A minibinder against a bacterial PBP family phospholipid-binding protein

The surface that the binder covers on this bacterial PBP family phospholipid-binding protein is made mostly of loops. A proline-rich stretch and nearby aromatic side chains form a nonpolar patch, bordered by a glycine-rich loop and by arginine, lysine and glutamate residues. The binder, a protein of 92 residues, lays a helix across the patch and reaches the borders with its loops and strands.

The target sequence is: MNIKDLRITSPDIGADGRLGDRHALEQDNQPPTLRISGVPEGTAELAIVCHDPDAPVPWGFTHWTLYGVPADVTEIGPDADSRYRAGSNGFGKEGYGGPRPPEGHGPHRYYFWVYALSRAVDGTPSLRQFLDSYGDAIIEQNRVVGIYER

The starting binder sequence is: SLKGRVDYEWEFEDLGNGVWRLTVRFPRRDFPDDVTPEELAKVVLYLFRMIYAYYLGEDTDDDDLVEIEGLEVYEDEDDNIVVILEVRVLNQ

Predicted complex (target, then binder):
């Protein structure tokens, strides 16, 4: 049995863990660049999810679901939503919808998850539909966390 | 009207004169058995502010900028909690 090697990092998350303003909804709403390494053998495709578990709704607020990412991709740039299959976010749109934590609520954690999947995802399921339907297909997952506050 | 679906369904409607209606349908199991209408209204008001900011480009986080004009809560035949919140957004 091998050590789990899947990693995700971002040059847009600073040393203090902060996600910069240009990635926030009311600023430039630009997805951060994501760097992926250590993708396990047998991976058919990758999925990306951005999720705020600190939001006061059941299961947190989904900011991004992205499917159809080839297993050999090592960098996902700001054009991710036009290059891959963007799914729904909690704002009711497809693609990345950046942080907008309530003002004065303190910092929220924005989890950028990568999932290495043993089979391709059909369509654009919601986050919970994805986890329900593809939980058995997840070979490995990891995340990088960005903090944002207004 | 605008509509969205993530893990719950919602519909956002302009009723005119600064009044907006947000309807959200949550799976019942997302909430404890003893959840109150007041607690549900707080959840939906959070969603209202997120959706309003996204589509209208205006920040309504200041409580003096919104006035709740209606709240209806019921359970439907598909085991959802349905919350209907009507909010007046106050201008300067």
């Amino acid at each position: 049995m091998n050590i789990k090697d899947l990693r995700i990092t971002s040059p847009d998350i600073g040393a203090d863990g902060r996600l910069g303003d240009r990635h926030a909804l009311e600023q430039d709403n630009q997805p951060p660049t994501l760097r992926i390494s250590g993708v396990p053998e047998g991976t058919a495709e990758l999925a990306i999810v951005c999720h705020d578990p600190d939001a006061p709704v059941p299961w947190g607020f989904t900011h991004w679901t992205l499917y159809g990412v080839p297993a050999d991709v090592t960098e996902i740039g700001p054009d991710a939503d036009s290059r891959y299959r963007a799914g729904s976010n909690g704002f009711g749109k497809e693609g990345y919808g950046g942080p907008r934590p309530p003002e004065g609520h303190g910092p929220h954690r924005y989890y950028f998850w990568v999932y290495a999947l043993s089979r391709a995802v059909d369509g654009t399921p919601s986050l919970r539909q994805f986890l329900d339907s593809y939980g058995d297909a997840i070979i490995e997952q990891n995340r990088v966390v960005g903090i944002y506050e207004r | 009207s605008l509509k969205g679906r993530v893990d719950y369904e919602w519909e956002f409607e302009d009723l005119g004169n600064g009044v907006w209606r947000l309807t959200v349908r949550f799976p019942r199991r997302d909430f404890p058995d003893d959840v109150t209408p007041e607690e549900l209204a707080k959840v939906v008001l959070y969603l209202f502010r997120m959706i309003y900011a996204y589509y209208l480009g205006e920040d309504t986080d200041d409580d003096d900028l919104v006035e709740i004009e209606g709240l209806e809560v019921y359970e439907d035949e598909d085991d959802n909690i349905v919350v209907i919140l009507e909010v007046r957004v106050l201008n300067q």

All structures and outcomes here are computed by a predictive model, not measured, and real binding may differ. Each candidate is made from the best design so far, called the reference, and compared with it. The starting binder is the first reference.

The first candidate has glutamine in place of Asp30, in a binder loop, and its predicted hold on the target is looser than the reference's. The aspartate lies against the target's Pro58, hydrogen-bonds to Trp59 and forms a salt bridge with Arg128. Glutamine still touches Pro58 and Trp59 but makes neither polar interaction, which suggests that a neutral amide is a poor stand-in for this carboxylate.

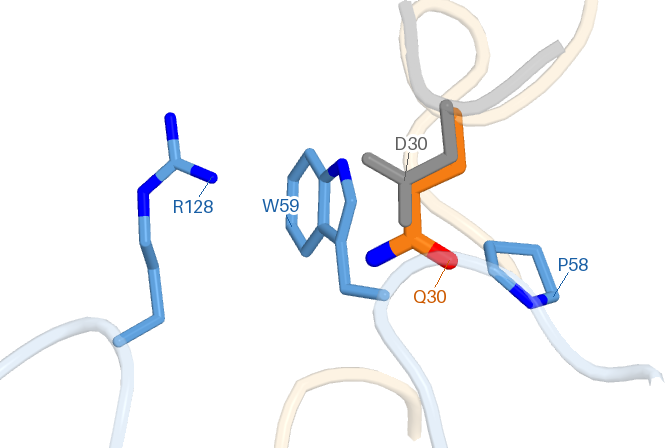
Glutamine in place of binder Asp30 near Pro58, Trp59 and Arg128, with the old side chain gray, the new one orange and target residues blue. Only one of the repeated predictions is pictured each time, with dashes for its possible hydrogen bonds; the text goes by what most predictions agree on, which may be fewer bonds.

A binder with phenylalanine in place of Met50, on the helix, is predicted to be much weaker than the reference. Both side chains rest against the target's Phe61, Phe91 and Arg100, but neighboring contacts shift, and binder Tyr46 loses touch with target Val57. A rigid ring may fit poorly in a space to which flexible methionine can adapt.

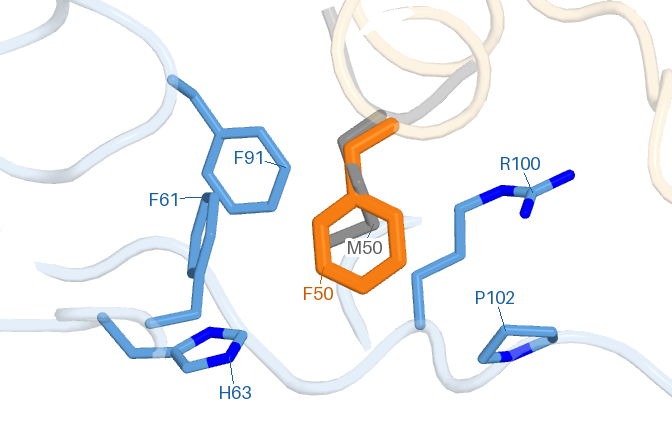
Phenylalanine in place of binder Met50, with target Phe61, Phe91 and Arg100.

With glutamate in place of Arg29 and alanine in place of Met50, predicted binding is greatly diminished. The model cannot place this binder with confidence, so there are no new contacts to read. Loop residue Arg29 sits near the target's like-charged Arg128, where an acid might seem welcome, while alanine removes most of the side chain that meets Phe61 and Phe91. That loss is a plausible cause, though the substitutions are not tested apart.

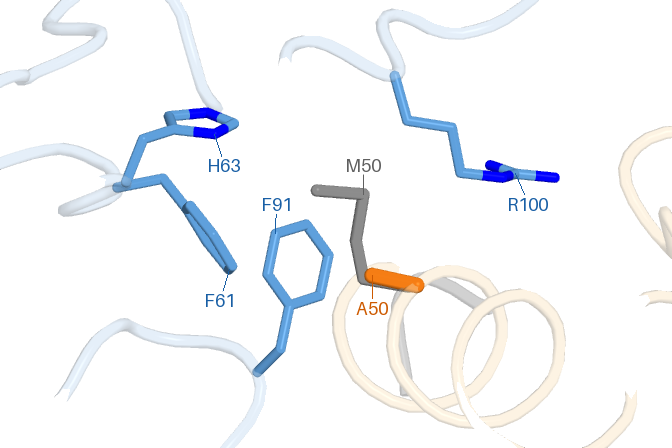
Alanine in place of binder Met50, with target Phe61, His63, Phe91 and Arg100.

On the next prediction, alanine in place of Gly4 and glutamate in place of Asp61 would make binding about the same. Position 4, in the binder's first strand, only grazes the target's Gly92 either way. In the loop after the helix, Glu61 keeps the aspartate's salt bridges to target Arg100 and Arg150, trading a hydrogen bond to the Glu103 backbone for simple contact. These long, flexible arginines seem able to accommodate either acid.

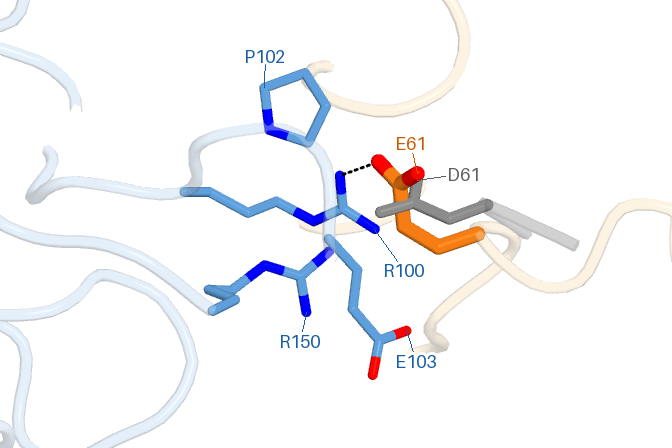
Glutamate in place of binder Asp61, with target Arg100, Glu103 and Arg150.

The candidate with asparagine in place of Arg5 and tryptophan in place of Asp59 should bind less tightly than the reference. Strand residue 5 loses a backbone hydrogen bond to the target's Ser88 and now just brushes Ser126. In the loop, Trp59 of the binder lies against target Glu26 and Arg100 and hydrogen-bonds to Glu26, but gives up the aspartate's salt bridges to Arg100 and Arg150. The lost pairing may outweigh the relief of repulsion from target Glu26 and Glu103, although either substitution could be responsible.

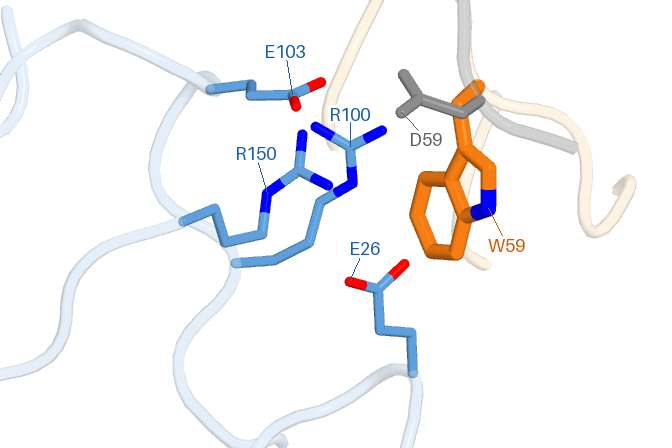
Tryptophan in place of binder Asp59, with target Glu26, Arg100, Glu103 and Arg150.

Judged against the reference, the candidate with glutamate in place of Tyr55 and serine in place of Asp62 has a firmer predicted hold. On the helix, Tyr55 leans on the target's Lys93 and hydrogen-bonds to the Phe91 backbone, whereas Glu55 forms a salt bridge with the lysine. Loop residue Asp62 has no lasting contact, and serine only skims target Glu26, but the exchange removes a negative charge near that acid. The binder's first strand also gains backbone hydrogen bonds, from Lys3 to target Lys93 and from Arg5 to target Gly92. Better charge matching is a reasonable explanation, though neither substitution can be credited alone. Both are carried forward in the new reference.

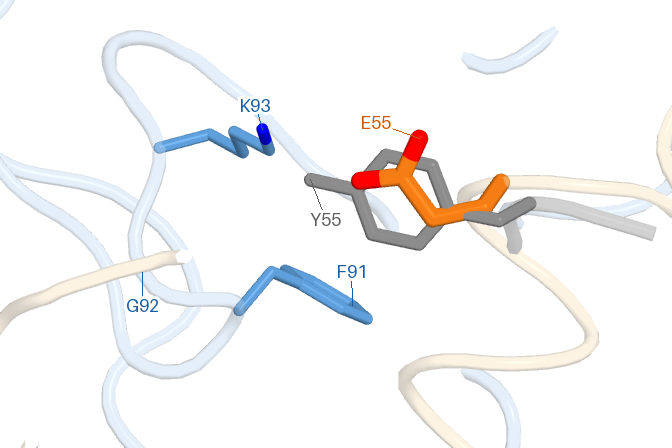
Glutamate in place of binder Tyr55, with target Phe91, Gly92 and Lys93.

A binder with leucine in place of Phe26, in the third strand, is predicted to be comparable to this reference. The phenylalanine has no persistent contact with the target, while leucine touches the target's Trp59. The added contact brings no evident benefit, and Phe26 stays.

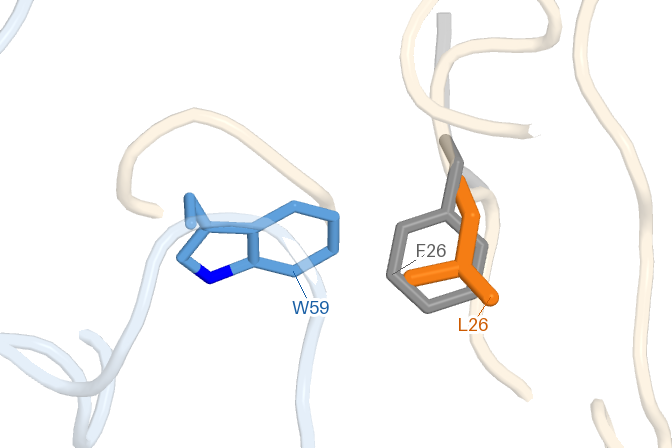
Leucine in place of binder Phe26, with target Trp59.

With asparagine in place of Asp7, in the loop after the first strand, predicted binding is diminished. The aspartate hydrogen-bonds to the target's Ser126 and forms a salt bridge with Arg128, while asparagine merely rests against the arginine. The strand's backbone bonds to target Gly92 and Lys93 also disappear. Since the two side chains are nearly the same shape, the charge is probably what matters.

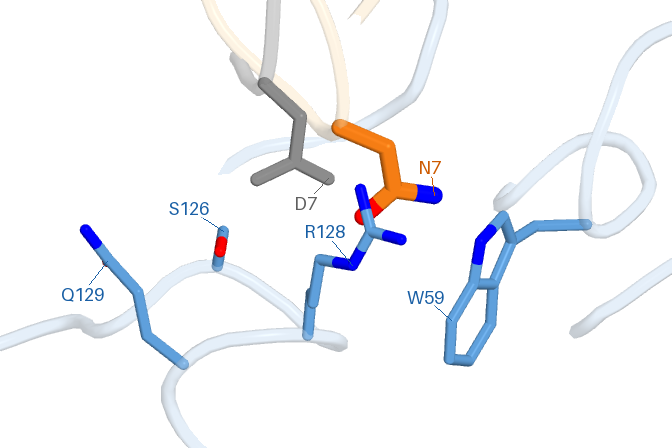
Asparagine in place of binder Asp7, with target Trp59, Ser126 and Arg128.

According to the model, methionine in place of Tyr46 would make binding far weaker. This helix tyrosine nestles among the target's Ala55, Pro56, Val57, Phe61 and Pro102, and with methionine no reliable arrangement of the complex emerges. Aromatic faces stack well on proline rings, and a slender chain, even a nonpolar one, probably cannot cover the same surface.

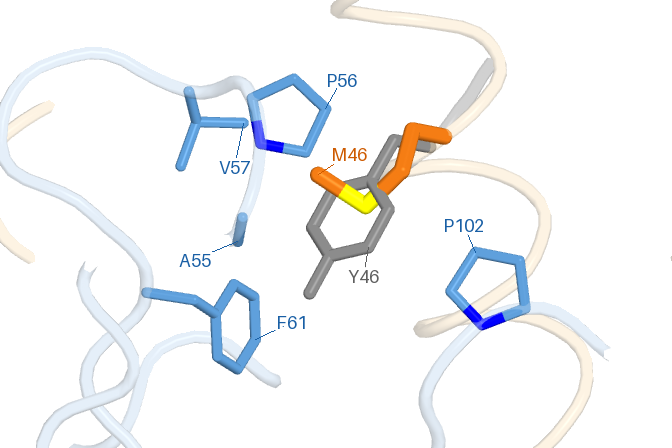
Methionine in place of binder Tyr46, with target Ala55, Pro56, Val57, Phe61 and Pro102.

The candidate with leucine in place of Tyr54 should bind less tightly than the reference. Near the end of the helix, the tyrosine spans the target's Leu25, Phe91 and Lys93. Leucine keeps Phe91 and Lys93 but no longer reaches Leu25, so the breadth of the ring appears useful.

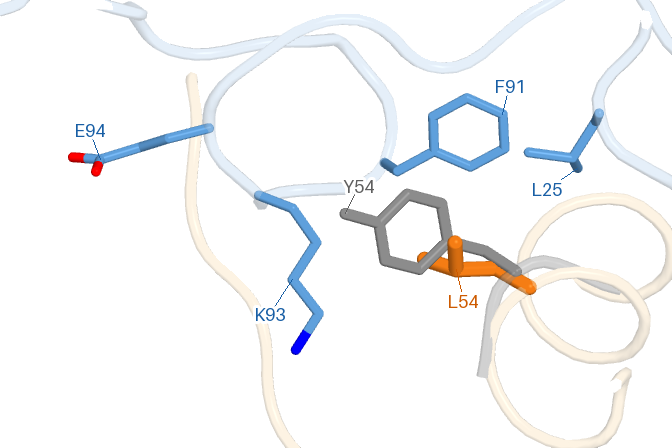
Leucine in place of binder Tyr54, with target Leu25, Phe91 and Lys93.

Set beside the reference, the candidate with alanine in place of Phe26 and glutamate in place of Val43 has a much looser predicted hold. Helix residue Val43 touches the target's Val57. Glutamate touches Pro58 as well, but brings a charge to a nonpolar surface with no partner to offset the loss of water. Position 26 stays clear of the target, yet removing its ring could unsettle the binder's own fold, and the first strand loses its bonds to target Gly92 and Lys93. Either substitution may contribute.

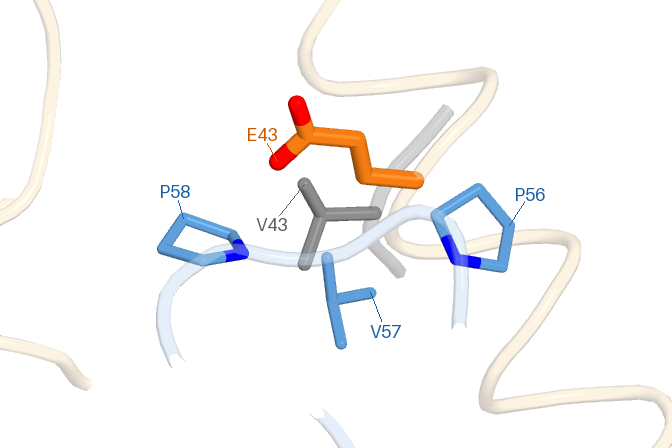
Glutamate in place of binder Val43, with target Pro56, Val57 and Pro58.

A binder with leucine in place of Lys3 and glutamate in place of Val6 is predicted to be on a par with the reference. Residue 3 loses its backbone bond to the target's Lys93, and residue 6 leaves Asn89, Gly90 and Gly92 for Ser126. Hydrogen bonds from binder Arg5, Tyr8 and Trp10 to the same glycine-rich loop vanish too. The contacts do not explain why so much change costs so little, and they caution against treating this edge as essential.

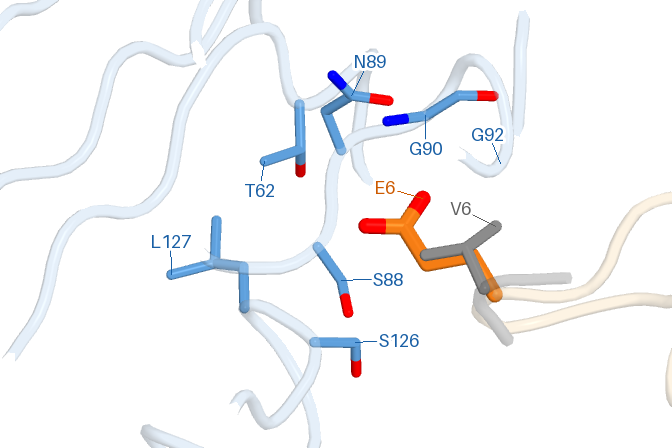
Glutamate in place of binder Val6, with target Asn89, Gly90, Gly92 and Ser126.

With isoleucine in place of both Phe26 and Tyr54, predicted binding is sharply diminished. Ile26 touches the target's Trp59, as leucine does there. Ile54 retains target Leu25 and Phe91 but loses Lys93, and the first strand's bonds to Gly92 and Lys93 go too. Like leucine at position 54, isoleucine covers only part of the tyrosine's footprint, although the substitution at 26 may share in the drop.

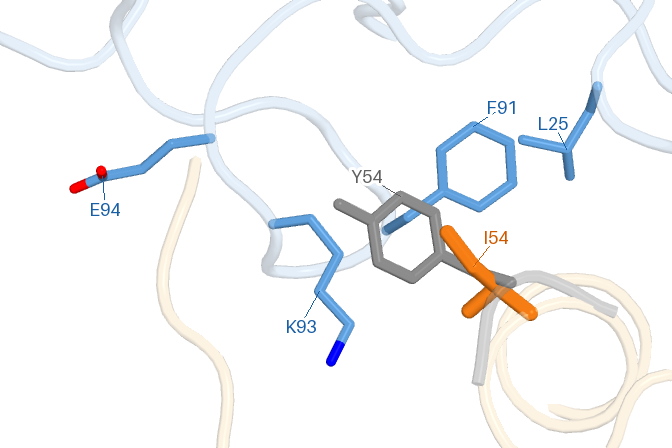
Isoleucine in place of binder Tyr54, with target Leu25, Phe91 and Lys93.

On the next prediction, isoleucine in place of Val43 would make binding stronger. The side chain's contact moves from the target's Val57 to Pro58. With an extra methylene group and no charge, isoleucine plausibly fits this proline-rich stretch more snugly. The gain comes even though binder Asp61 now lies near the like-charged target Glu26. Ile43 joins Glu55 and Ser62 in the reference.

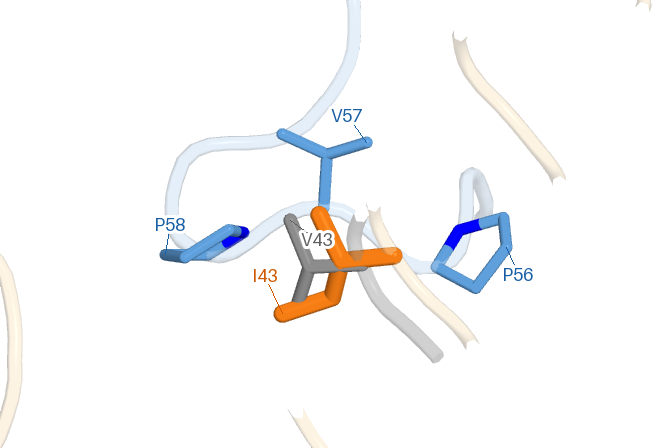
Isoleucine in place of binder Val43, with target Pro56, Val57 and Pro58.

The candidate with glutamate in place of Asp30 should bind far less tightly than the reference. The longer acid keeps the salt bridge to the target's Arg128 and adds close contact with that residue and Trp59, so the contacts offer no clear reason for the loss. Since glutamine also fares worse here, the loop may need the short reach of aspartate, and charge alone seems insufficient.

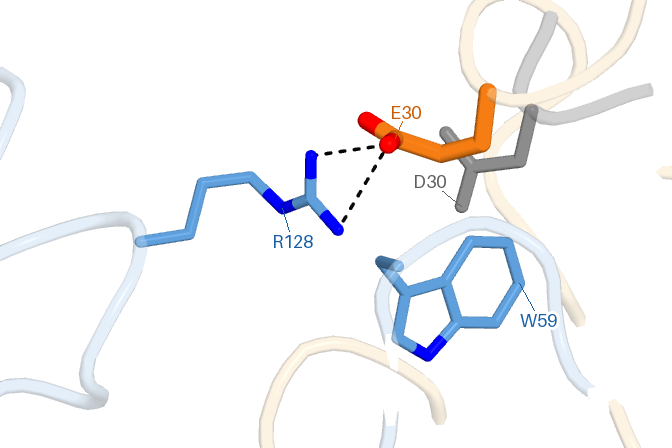
Glutamate in place of binder Asp30, with target Trp59 and Arg128.

Judged against the reference, the candidate with lysine in place of Tyr46 and aspartate in place of Ser62 has a far looser predicted hold. The model settles on no dependable complex. Lysine would put a charge into the nonpolar site between the target's Pro56 and Pro102, and aspartate would bring an acid to where serine now hydrogen-bonds to target Glu103. Earlier references dock with Asp62, so the missing tyrosine is the likelier cause.

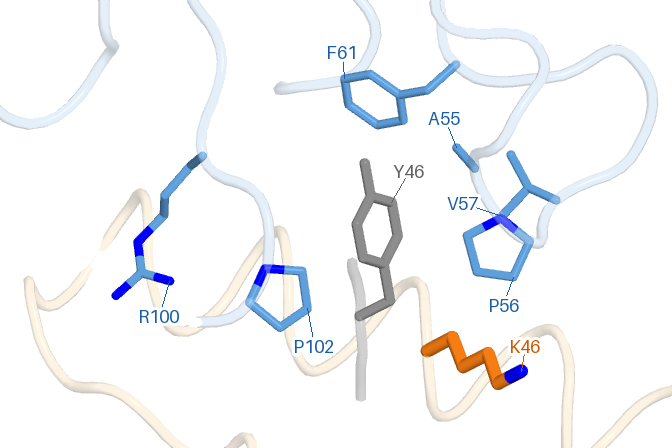
Lysine in place of binder Tyr46, with target Pro56, Val57, Phe61 and Pro102.

A binder with lysine in place of Arg49 is predicted to be about as strong as the reference. Either side chain projects from the helix and makes only glancing contact with the target's Arg100. The substitution preserves charge at a peripheral position, which probably explains its small effect, and it is not kept.

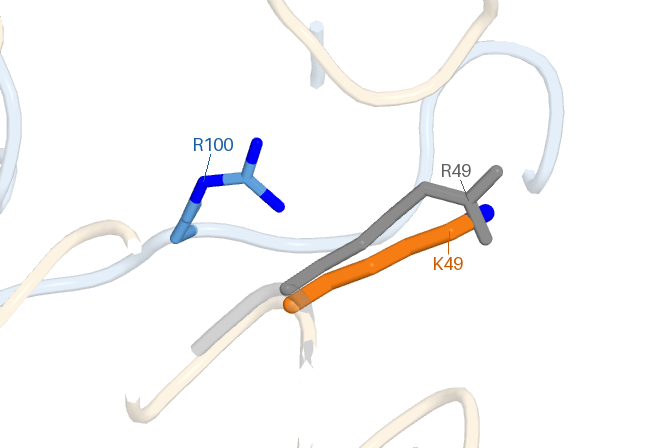
Lysine in place of binder Arg49, with target Arg100.

With glycine in place of Tyr46 and serine in place of Asp61, predicted binding is greatly diminished, and the binder's position is again uncertain. Glycine removes the ring from the target's proline-lined site and tends to destabilize helices, while serine cannot keep the aspartate's salt bridge to target Arg150. Because replacing Tyr46 alone is enough to lose a well-defined complex, this candidate says little about position 61.

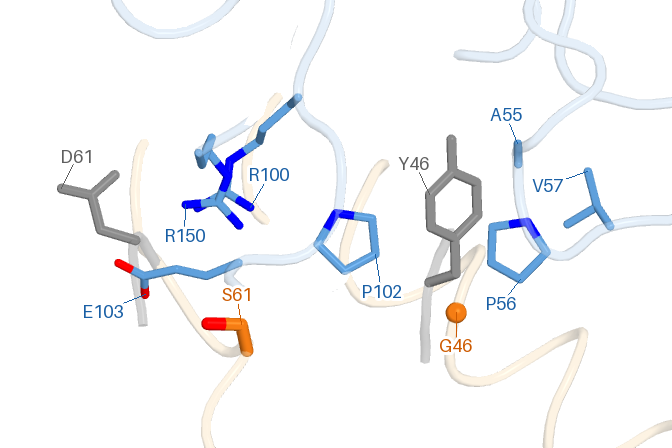
Glycine in place of binder Tyr46 and serine in place of binder Asp61, with target Pro56, Val57, Arg100, Pro102 and Arg150.

The best design overall carries isoleucine in place of Val43, glutamate in place of Tyr55 and serine in place of Asp62. It is predicted to bind much more strongly than the starting binder, and its interface is modelled with confidence.

Its sequence is: SLKGRVDYEWEFEDLGNGVWRLTVRFPRRDFPDDVTPEELAKIVLYLFRMIYAYELGEDTDSDDLVEIEGLEVYEDEDDNIVVILEVRVLNQ

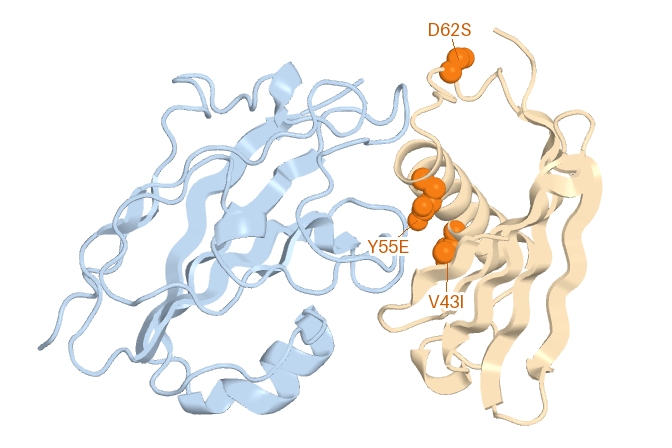
The final complex, with the target pale blue, the binder pale orange and the side chains that differ from the start as orange spheres.

Against this target, the predictions favor a helix with a closely fitted nonpolar face. Binder position 46 calls for tyrosine among the target's prolines, position 50 for flexible methionine against Phe61 and Phe91, position 54 for a ring broad enough to span Leu25, Phe91 and Lys93, and position 43 for isoleucine beside Pro58.

Around that center, the predictions favor acids facing the target's basic residues: aspartate at binder positions 7 and 30 for Arg128 and, on evidence from paired substitutions, glutamate at 55 for Lys93, acids at 59 and 61 for Arg100 and Arg150, and neutral serine at 62 near Glu103. Binder positions 3, 4, 6 and 49 appear more forgiving. The changes to avoid are removing either helix tyrosine at 46 or 54, putting a rigid ring at 50, placing charge on the nonpolar patch, neutralizing Asp7 or Asp30, and lengthening Asp30 even when its charge is kept.